The target is a bacterial DUF1937 domain-containing protein.

Target sequence: MEKGLYYLAMPYQGTEEEKKYRTELSLKAVTEFLRQGIHVFAPLNYVNKIAEELALPSLEKRRGIVLPYLLDFLRVSKGMVVISMDGWENSWGVQQELKFCHEMQIPIYNMKPEQIYDDLAKILSAPLDQKQLNELLE

Starting nanobody, numbered sequentially along the chain: QVQLVESGGGLVQPGGSLRLSCAASRSLDDFFTAGWYRQAPGKERESVASHFIGGYINYADSVKGRFTISRDNAKNTVYLQMNSLKPEDTAVYYCTTQFLGSVKDSWGQGTQVTVSS

Modelled complex:
């Protein structure tokens, strides 16, 4: 297994119930990656409280400060794992992360929520190919 | 609505240089990405250079070392400096941007670059 950091991407914005579910799912995923010896950075478990504390007046101002910080983590990551729950293709945040990875040639891996307890190293052996990426970014 | 207006295209000999400009109708302080694409006749549009928020830049392999993307936020303008031009660089060049509050890219109308003897 190659050593290094992965970036965990998933949709966040939604109802309060969806946000709670997604935050818990992200924590479970990070924990299981760690149990299997794989290191991931998960924005949902790191920056959400920081963003609330910043208390910025608009979504655009928050994105302007937080997104460069997240891209720094993503740029040093070996790859990005996206958890493809329903509606993930339309998440603004995930779409920007996909675009960045595509342009910067960072490998992208896809897994469904129910695969969190699978053999995660196997999931990380099969990055999305160029055709799949182009279709997602259309 | 954001309007992007490219300029600086033209006819140039192989080995020459051109500087493309892309004037945006709103502040680039709020951009997520700005970039240049090109399309030659009968070919698909391809990314040439991308400039992301945070200062990250990527170039297509075919232009690395010859082209430089930059921006001037005071003038709301994105630039593409094209040096050592080759006939295969002949294309219509499009400026594109995506802003932090937008789900879609904005595109300019394009400027023709022709590299010929």
């Amino acid at each position: 297994m190659e050593k290094g950091l992965y970036y965990l991407a998933m949709p966040y914005q939604g109802t309060e119930e969806e946000k709670k579910y997604r935050t818990e799912l992200s924590l479970k995923a990070v924990t299981e990656f760690l149990r299997q010896g794989i290191h991931v950075f998960a924005p949902l478990n790191y920056v959400n409280k920081i963003a609330e504390e910043l208390a910025l007046p608009s979504l655009e101002k928050r994105r302007g400060i937080v997104l460069p910080y997240l891209l720094d983590f993503l740029r040093v990551s070996k790859g990005m794992v996206v958890i493809s729950m329903d509606g993930w293709e339309n998440s603004w945040g995930v779409q920007q992360e996909l675009k960045f990875c595509h342009e910067m040639q960072i490998p992208i891996y896809n897994m469904k929520p129910e695969q969190i307890y699978d053999d995660l190293a196997k999931i990380l052996s099969a990055p999305l190919d160029q055709k799949q990426l182009n279709e997602l970014l259309e | 609505q954001v309007q992007l207006v490219e300029s600086g295209g033209g006819l140039v000999q192989p080995g020459g240089s051109l500087r493309l400009s892309c004037a945006a109708s709103r502040s680039l302080d709020d951009f997520f990405t700005a970039g240049w694409y090109r399309q030659a006749p009968g070919k698909e549009r391809e990314s040439v250079a991308s400039h992301f928020i945070g200062g990250y830049i990527n170039y297509a392999d075919s232009v690395k070392g010859r082209f430089t993307i930059s921006r001037d936020n005071a003038k709301n303008t994105v630039y593409l400096q094209m040096n050592s031009l080759k006939p295969e660089d002949t294309a219509v060049y499009y400026c594109t941007t995506q802003f932090l509050g937008s789900v879609k890219d904005s595109w300019g109308q394009g400027t023709q670059v022709t590299v010929s003897s």

The structures and binding outcomes described here came from computational prediction, not from experiment.

Round 1 applied Phe32→Pro/Phe52→Thr/Phe99→Pro to the nanobody. Phe32 had packed against target Leu67 and Gln96, and Phe52 against target Lys99, Phe100 and Glu103, while Phe99 only grazed target Trp92. The variant was a far poorer predicted binder, so the starting design remained the baseline. It could not be placed reliably, probably because two interface rings were gone, though the prolines may also have distorted the loops.

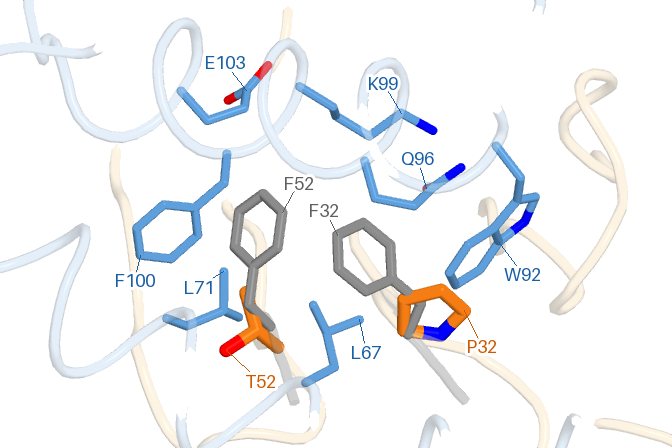
Phe32→Pro/Phe52→Thr overlaid on the baseline pose, with old side chains gray, new ones orange, and target residues including Leu67, Lys99 and Phe100 blue. These views use one predicted model apiece and draw its polar contacts as dashes; some don't hold up in repeat predictions, and the text doesn't count them.

Round 2 tried Phe52→Ala/Ile53→Val/Leu100→Ala. Beside Phe52, Ile53 had rested on target Gly64, Leu67 and Pro68, while Leu100 held target Arg63 through packing and a backbone hydrogen bond. This design was expected to be a much weaker binder. No trustworthy pose emerged, and shrinking three hydrophobic side chains likely left too little surface to bury.

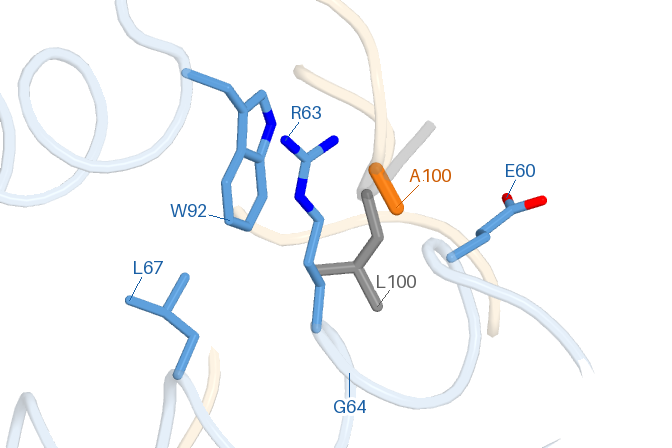
Leu100→Ala near target Arg63, Leu67 and Trp92.

In round 3, Arg26→Phe/Leu100→Lys/Ser102→Gly altered a marginal contact with target Glu60, the leucine on target Arg63, and a serine whose backbone bonded to target Trp92. The result was a far poorer predicted binder with no dependable pose. Lysine may have been repelled by Arg63, and glycine may have loosened CDR3.

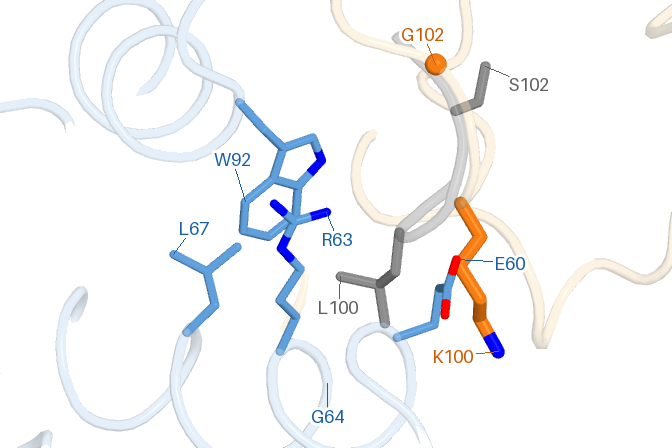
Leu100→Lys/Ser102→Gly near target Glu60, Arg63 and Trp92.

Round 4 introduced Tyr56→His/Gly101→Asn/Ser102→Thr. Tyr56 had lain against target Leu71, Arg75, Phe100 and Met104 and hydrogen-bonded to Asp72. Gly101 had skimmed target Glu60 and Arg63, and Ser102 supplied the bond to Trp92. The variant was a better predicted binder and became the baseline. His56 kept the tyrosine's contacts except Met104, which binder Phe52 picked up, and Thr102 preserved the backbone bond. Asn101 now packed on target Glu60, and framework Tyr37 bonded to target Glu103. These additions plausibly helped, although no single mutation could be credited.

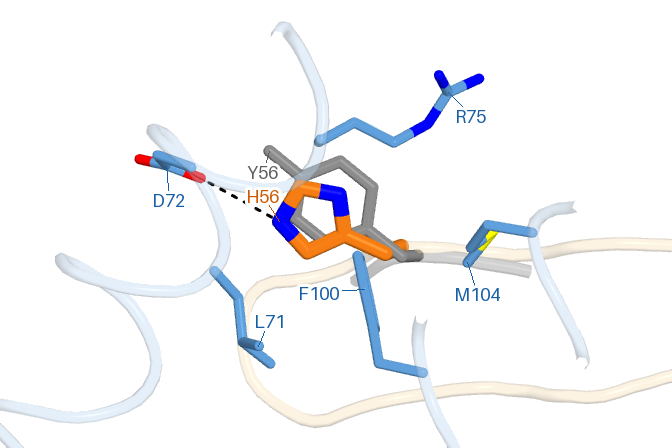
Tyr56→His among target Leu71, Asp72, Arg75, Phe100 and Met104.

Round 5 paired His56→Met/Leu100→Trp, replacing the partners of target Asp72 and Arg63. The pair gave a poorer predicted binder. Met56 packed as histidine had but could not bond to Asp72. Trp100 reached target Leu59 and Glu60, while binder Phe52 lost target Lys99 and Met104. The bulky ring's new contacts apparently did not offset these losses.

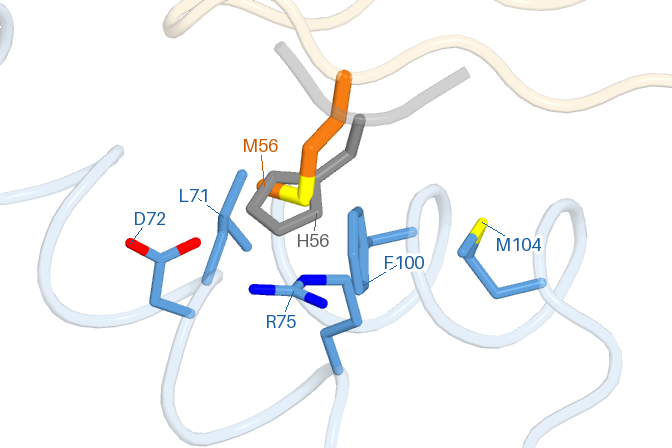
His56→Met beside target Leu71, Asp72 and Arg75.

Ser50→Gly/Ile53→Phe/Asn58→Asp followed in round 6. Ser50 had hydrogen-bonded to target Glu103 and Asn58 to that residue's backbone, while Ile53 touched target Gly64 and Pro68. A much weaker binder was expected from this combination. Its position was uncertain, perhaps because Glu103 lost a hydrogen-bond donor and acquired an acidic neighbor.

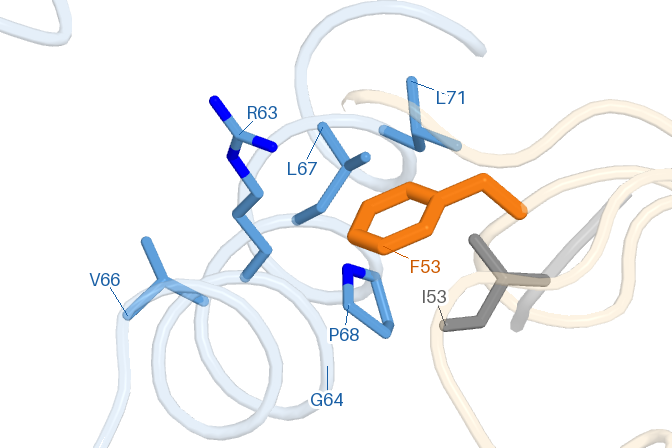
Ile53→Phe overlaid on the baseline pose near target Gly64, Leu67 and Pro68.

Round 7 made Gly54→Lys/Leu100→Met/Asp105→Thr. Gly54 had brushed target Pro68, Leu100 lay on target Arg63, and Asp105 formed a salt bridge with target Lys99. The variant was a far poorer predicted binder and lacked a convincing pose. Removing the acid that paired with Lys99 was one plausible cause.

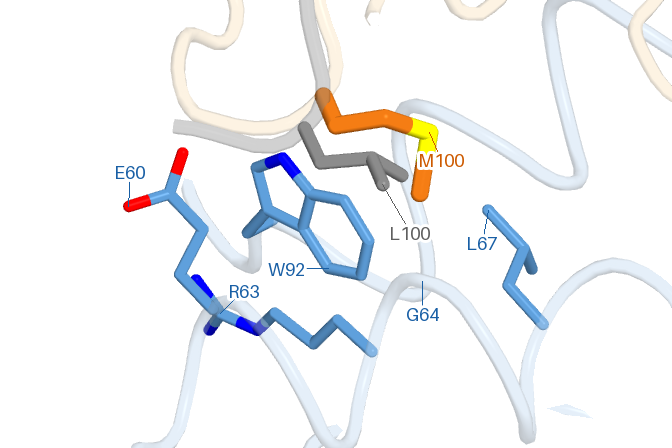
Leu100→Met near target Arg63, Leu67 and Trp92.

Round 8 tested Thr33→Ser/Phe52→Leu/Ile57→Val. Thr33 and Ile57 had only skirted target Lys99 and Met104, respectively, whereas Phe52 spanned both, along with Phe100 and Glu103. This design was expected to be a much weaker binder. Ser33 gained a hydrogen bond to Lys99 and Val57 stayed peripheral, but Leu52 reached only Phe100 and Glu103. That suggested the patch needed the breadth of an aromatic ring.

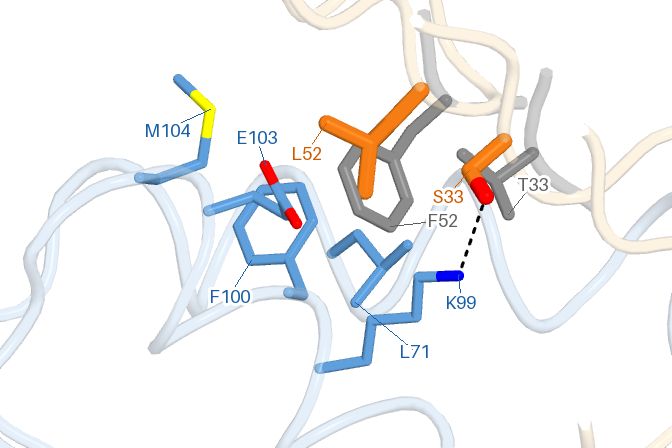
Phe52→Leu/Thr33→Ser facing target Lys99, Phe100, Glu103 and Met104.

In round 9, Arg26→Tyr/Phe32→Tyr changed an arginine that by then made a salt bridge with target Glu60, and the ring on target Leu67 and Gln96. The outcome was a far poorer predicted binder that could not be positioned with confidence. Losing the charge pair, or burying a hydroxyl near Leu67, could have been responsible.

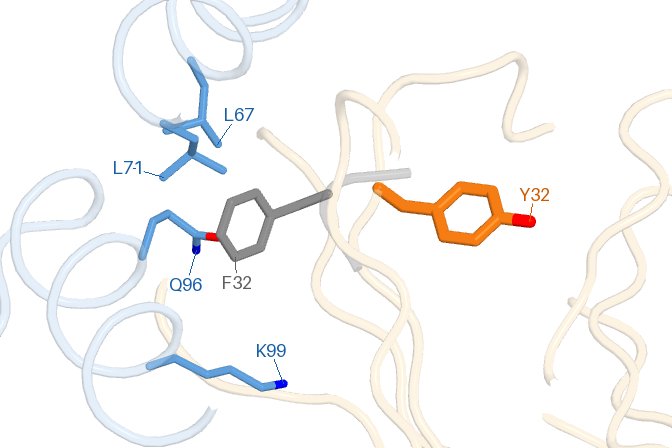
Phe32→Tyr near target Leu67, Leu71 and Gln96.

Round 10 brought Thr33→Leu/Ser50→Asn/Gln98→Arg. Thr33 had scarcely reached target Lys99, Ser50 bonded to target Glu103, and Gln98 bonded to target Gln96 and Lys99. Expected to be a stronger binder, this variant took over as the baseline. Asn50 kept the Glu103 bond and Arg98 the Gln96 bond. Binder Leu33, Arg98 and Phe32 all packed on Lys99, and Tyr37 hydrogen-bonded to it. Enclosing the lysine's long hydrocarbon stem may have outweighed the like charge that Arg98 brought close.

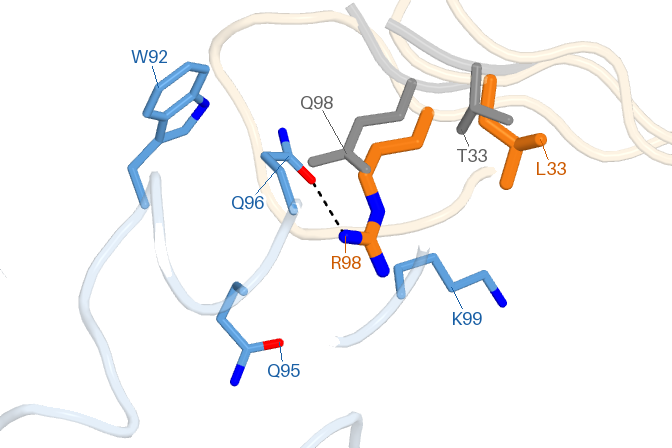
Gln98→Arg/Thr33→Leu around target Gln96 and Lys99.

Round 11 combined Gly54→Asp/His56→Tyr/Asn101→Ser. Gly54 had sat at the edge of target Pro68, and His56 engaged target Leu71, Asp72, Arg75 and Phe100. Asn101 had packed on target Glu60 and bonded to Arg63. The combination was a far poorer predicted binder. Asp54 made a salt bridge with Arg75 but also approached the like-charged Asp72. Tyr56 retained only Arg75, and Ser101 hardly reached its partners, so the new bridge probably could not repay the losses.

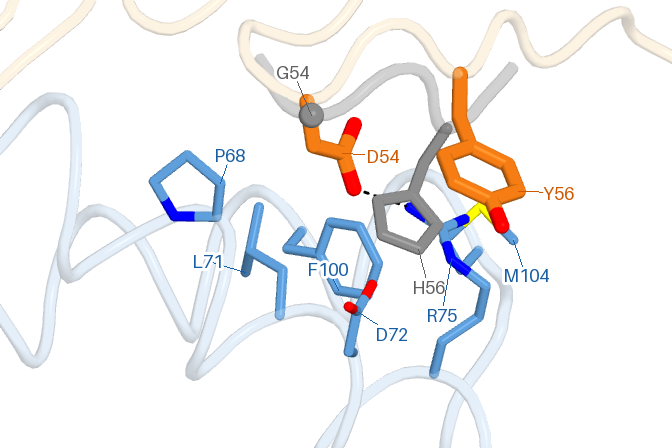
His56→Tyr/Gly54→Asp near target Pro68, Asp72 and Arg75.

Round 12 used Ile53→Leu/Gly54→Asn/His56→Tyr, changing two neighbors of target Pro68 and the histidine bonded to target Asp72. It was expected to yield a weaker binder. Leu53 and Asn54 both rested on Pro68, and Tyr56 kept the Asp72 bond but lost Leu71, while binder Phe52 slipped off target Lys99. The smaller histidine may have fitted this site more comfortably.

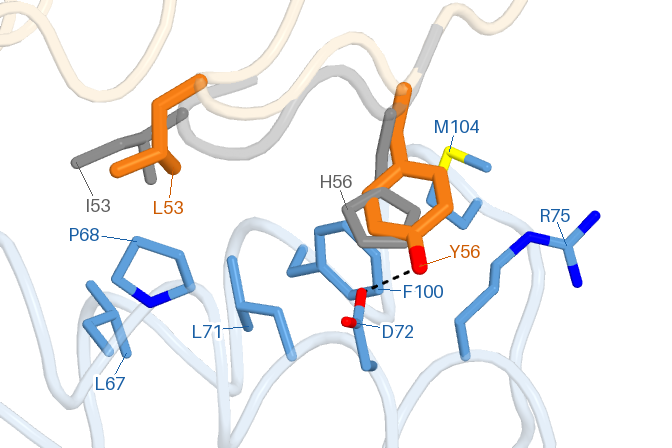
His56→Tyr/Ile53→Leu near target Pro68, Leu71 and Asp72.

Round 13 turned to CDR3 with Arg98→Tyr/Leu100→Ile. Arg98 had bonded to target Gln96 and lain along Lys99. Leu100 had packed on target Arg63 and Trp92, with backbone bonds to Trp92 and Gln96. This was a far poorer predicted binder. Tyr98 still touched Lys99, and Ile100 traded Arg63 for Glu60, but the Gln96 bonds from binder positions 98, 100 and 102 all disappeared. Those bonds likely mattered more than relieving charge repulsion.

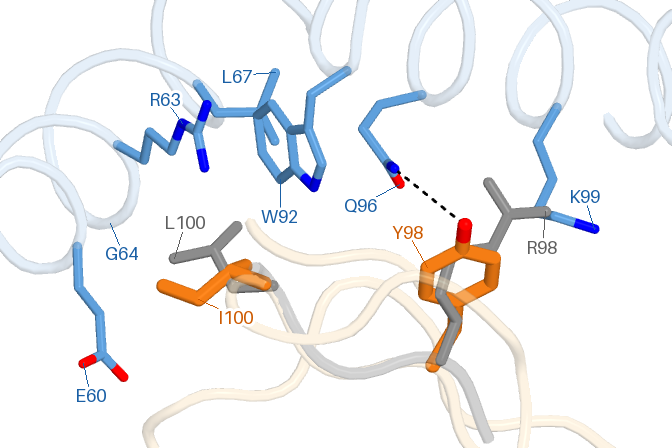
Leu100→Ile/Arg98→Tyr near target Arg63, Trp92, Gln96 and Lys99.

In round 14, Phe32→Tyr/Leu33→Pro replaced two residues packed on target Lys99, the first also touching Leu67 and Gln96. The variant was expected to be a much weaker binder. As with the earlier Tyr32 design, no reliable pose formed, pointing again to the hydroxyl, although proline could also have bent CDR1.

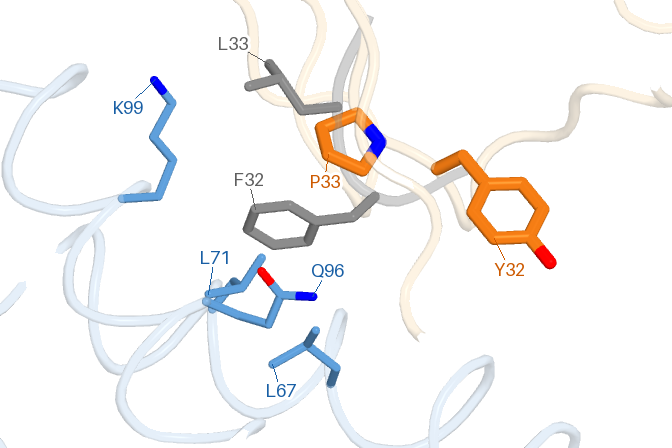
Phe32→Tyr/Leu33→Pro overlaid on the baseline pose near target Leu67, Gln96 and Lys99.

Round 15 installed Phe99→Asp/Thr102→Asp. Phe99 had made only glancing contact with target Gln96, and Thr102 bonded to it through the backbone. The design was a better predicted binder and was carried forward as the baseline. Both aspartates kept those relationships and a little packing was lost elsewhere, so the contacts did not explain the gain.

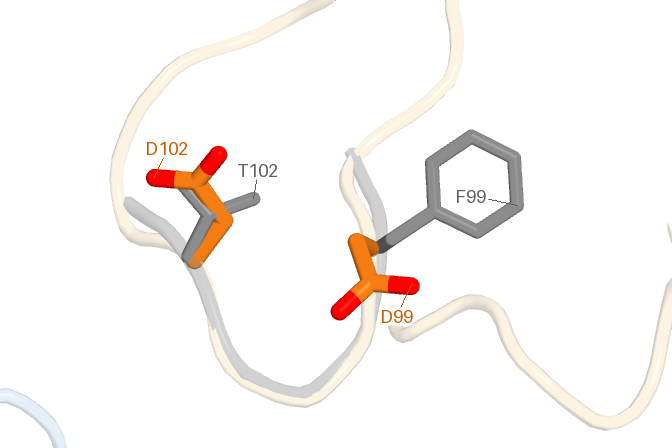
Thr102→Asp/Phe99→Asp, with no target residue close enough to draw.

Round 16 examined Leu33→His/Ile53→Val/Asn58→Asp. Leu33 had packed on target Lys99, Ile53 on target Pro68, and Asn58 on target Glu103 and Met104 while bonding to the Glu103 backbone. A far poorer predicted binder resulted. All three kept their packing, but Asp58 lost the hydrogen bond. An acid beside Glu103, as in round 6, was the likeliest liability.

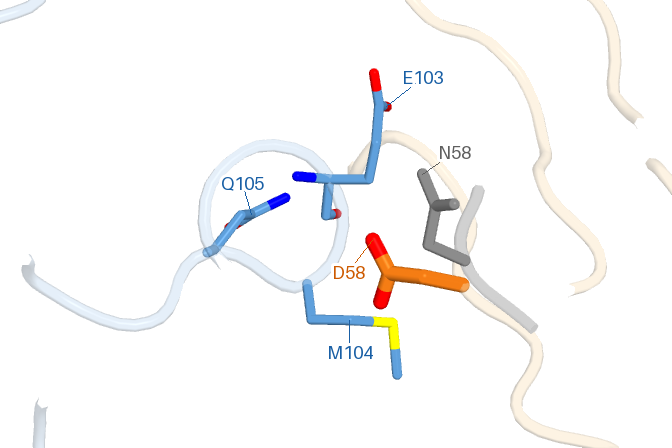
Asn58→Asp beside target Glu103, Met104 and Gln105.

The best design came from round 15 and combined the mutations of rounds 4, 10 and 15. It had a confidently modelled interface and was a far better predicted binder than the starting nanobody.

Final sequence: QVQLVESGGGLVQPGGSLRLSCAASRSLDDFFLAGWYRQAPGKERESVANHFIGGHINYADSVKGRFTISRDNAKNTVYLQMNSLKPEDTAVYYCTTRDLNDVKDSWGQGTQVTVSS

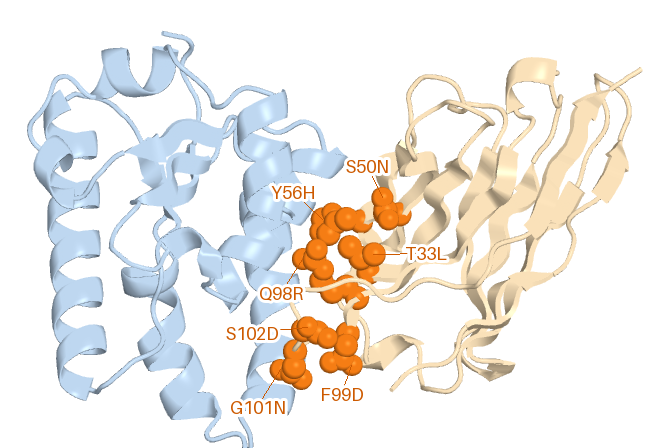
The final complex, with the target pale blue, the binder pale orange, and side chains differing from the start as orange spheres.

Mutations always came in groups, so individual preferences remained inferences. The predictions favored phenylalanine at binder positions 32 and 52, covering target Leu67 and Phe100, with Ile53 on target Pro68 and a compact polar ring, His56, bonding to target Asp72. Target Lys99 was best served by binder Leu33 and Arg98 along its stem, a hydrogen bond from Tyr37 and a salt bridge from Asp105. Target Glu103 favored neutral donors, namely binder Tyr37, Ser47, Asn50 and Asn58. In CDR3, Leu100 and Asn101 held target Arg63, while Arg98 and the loop's backbone secured target Gln96. Aspartates at binder 99 and 102 were favored together, for reasons unclear.

The predictions argued against shrinking the binder's Phe52, putting tyrosine at 32 or an acid at 58, and introducing prolines into CDR1. Every variant that replaced Ile53, Gly54 or Leu100 was also a poorer predicted binder.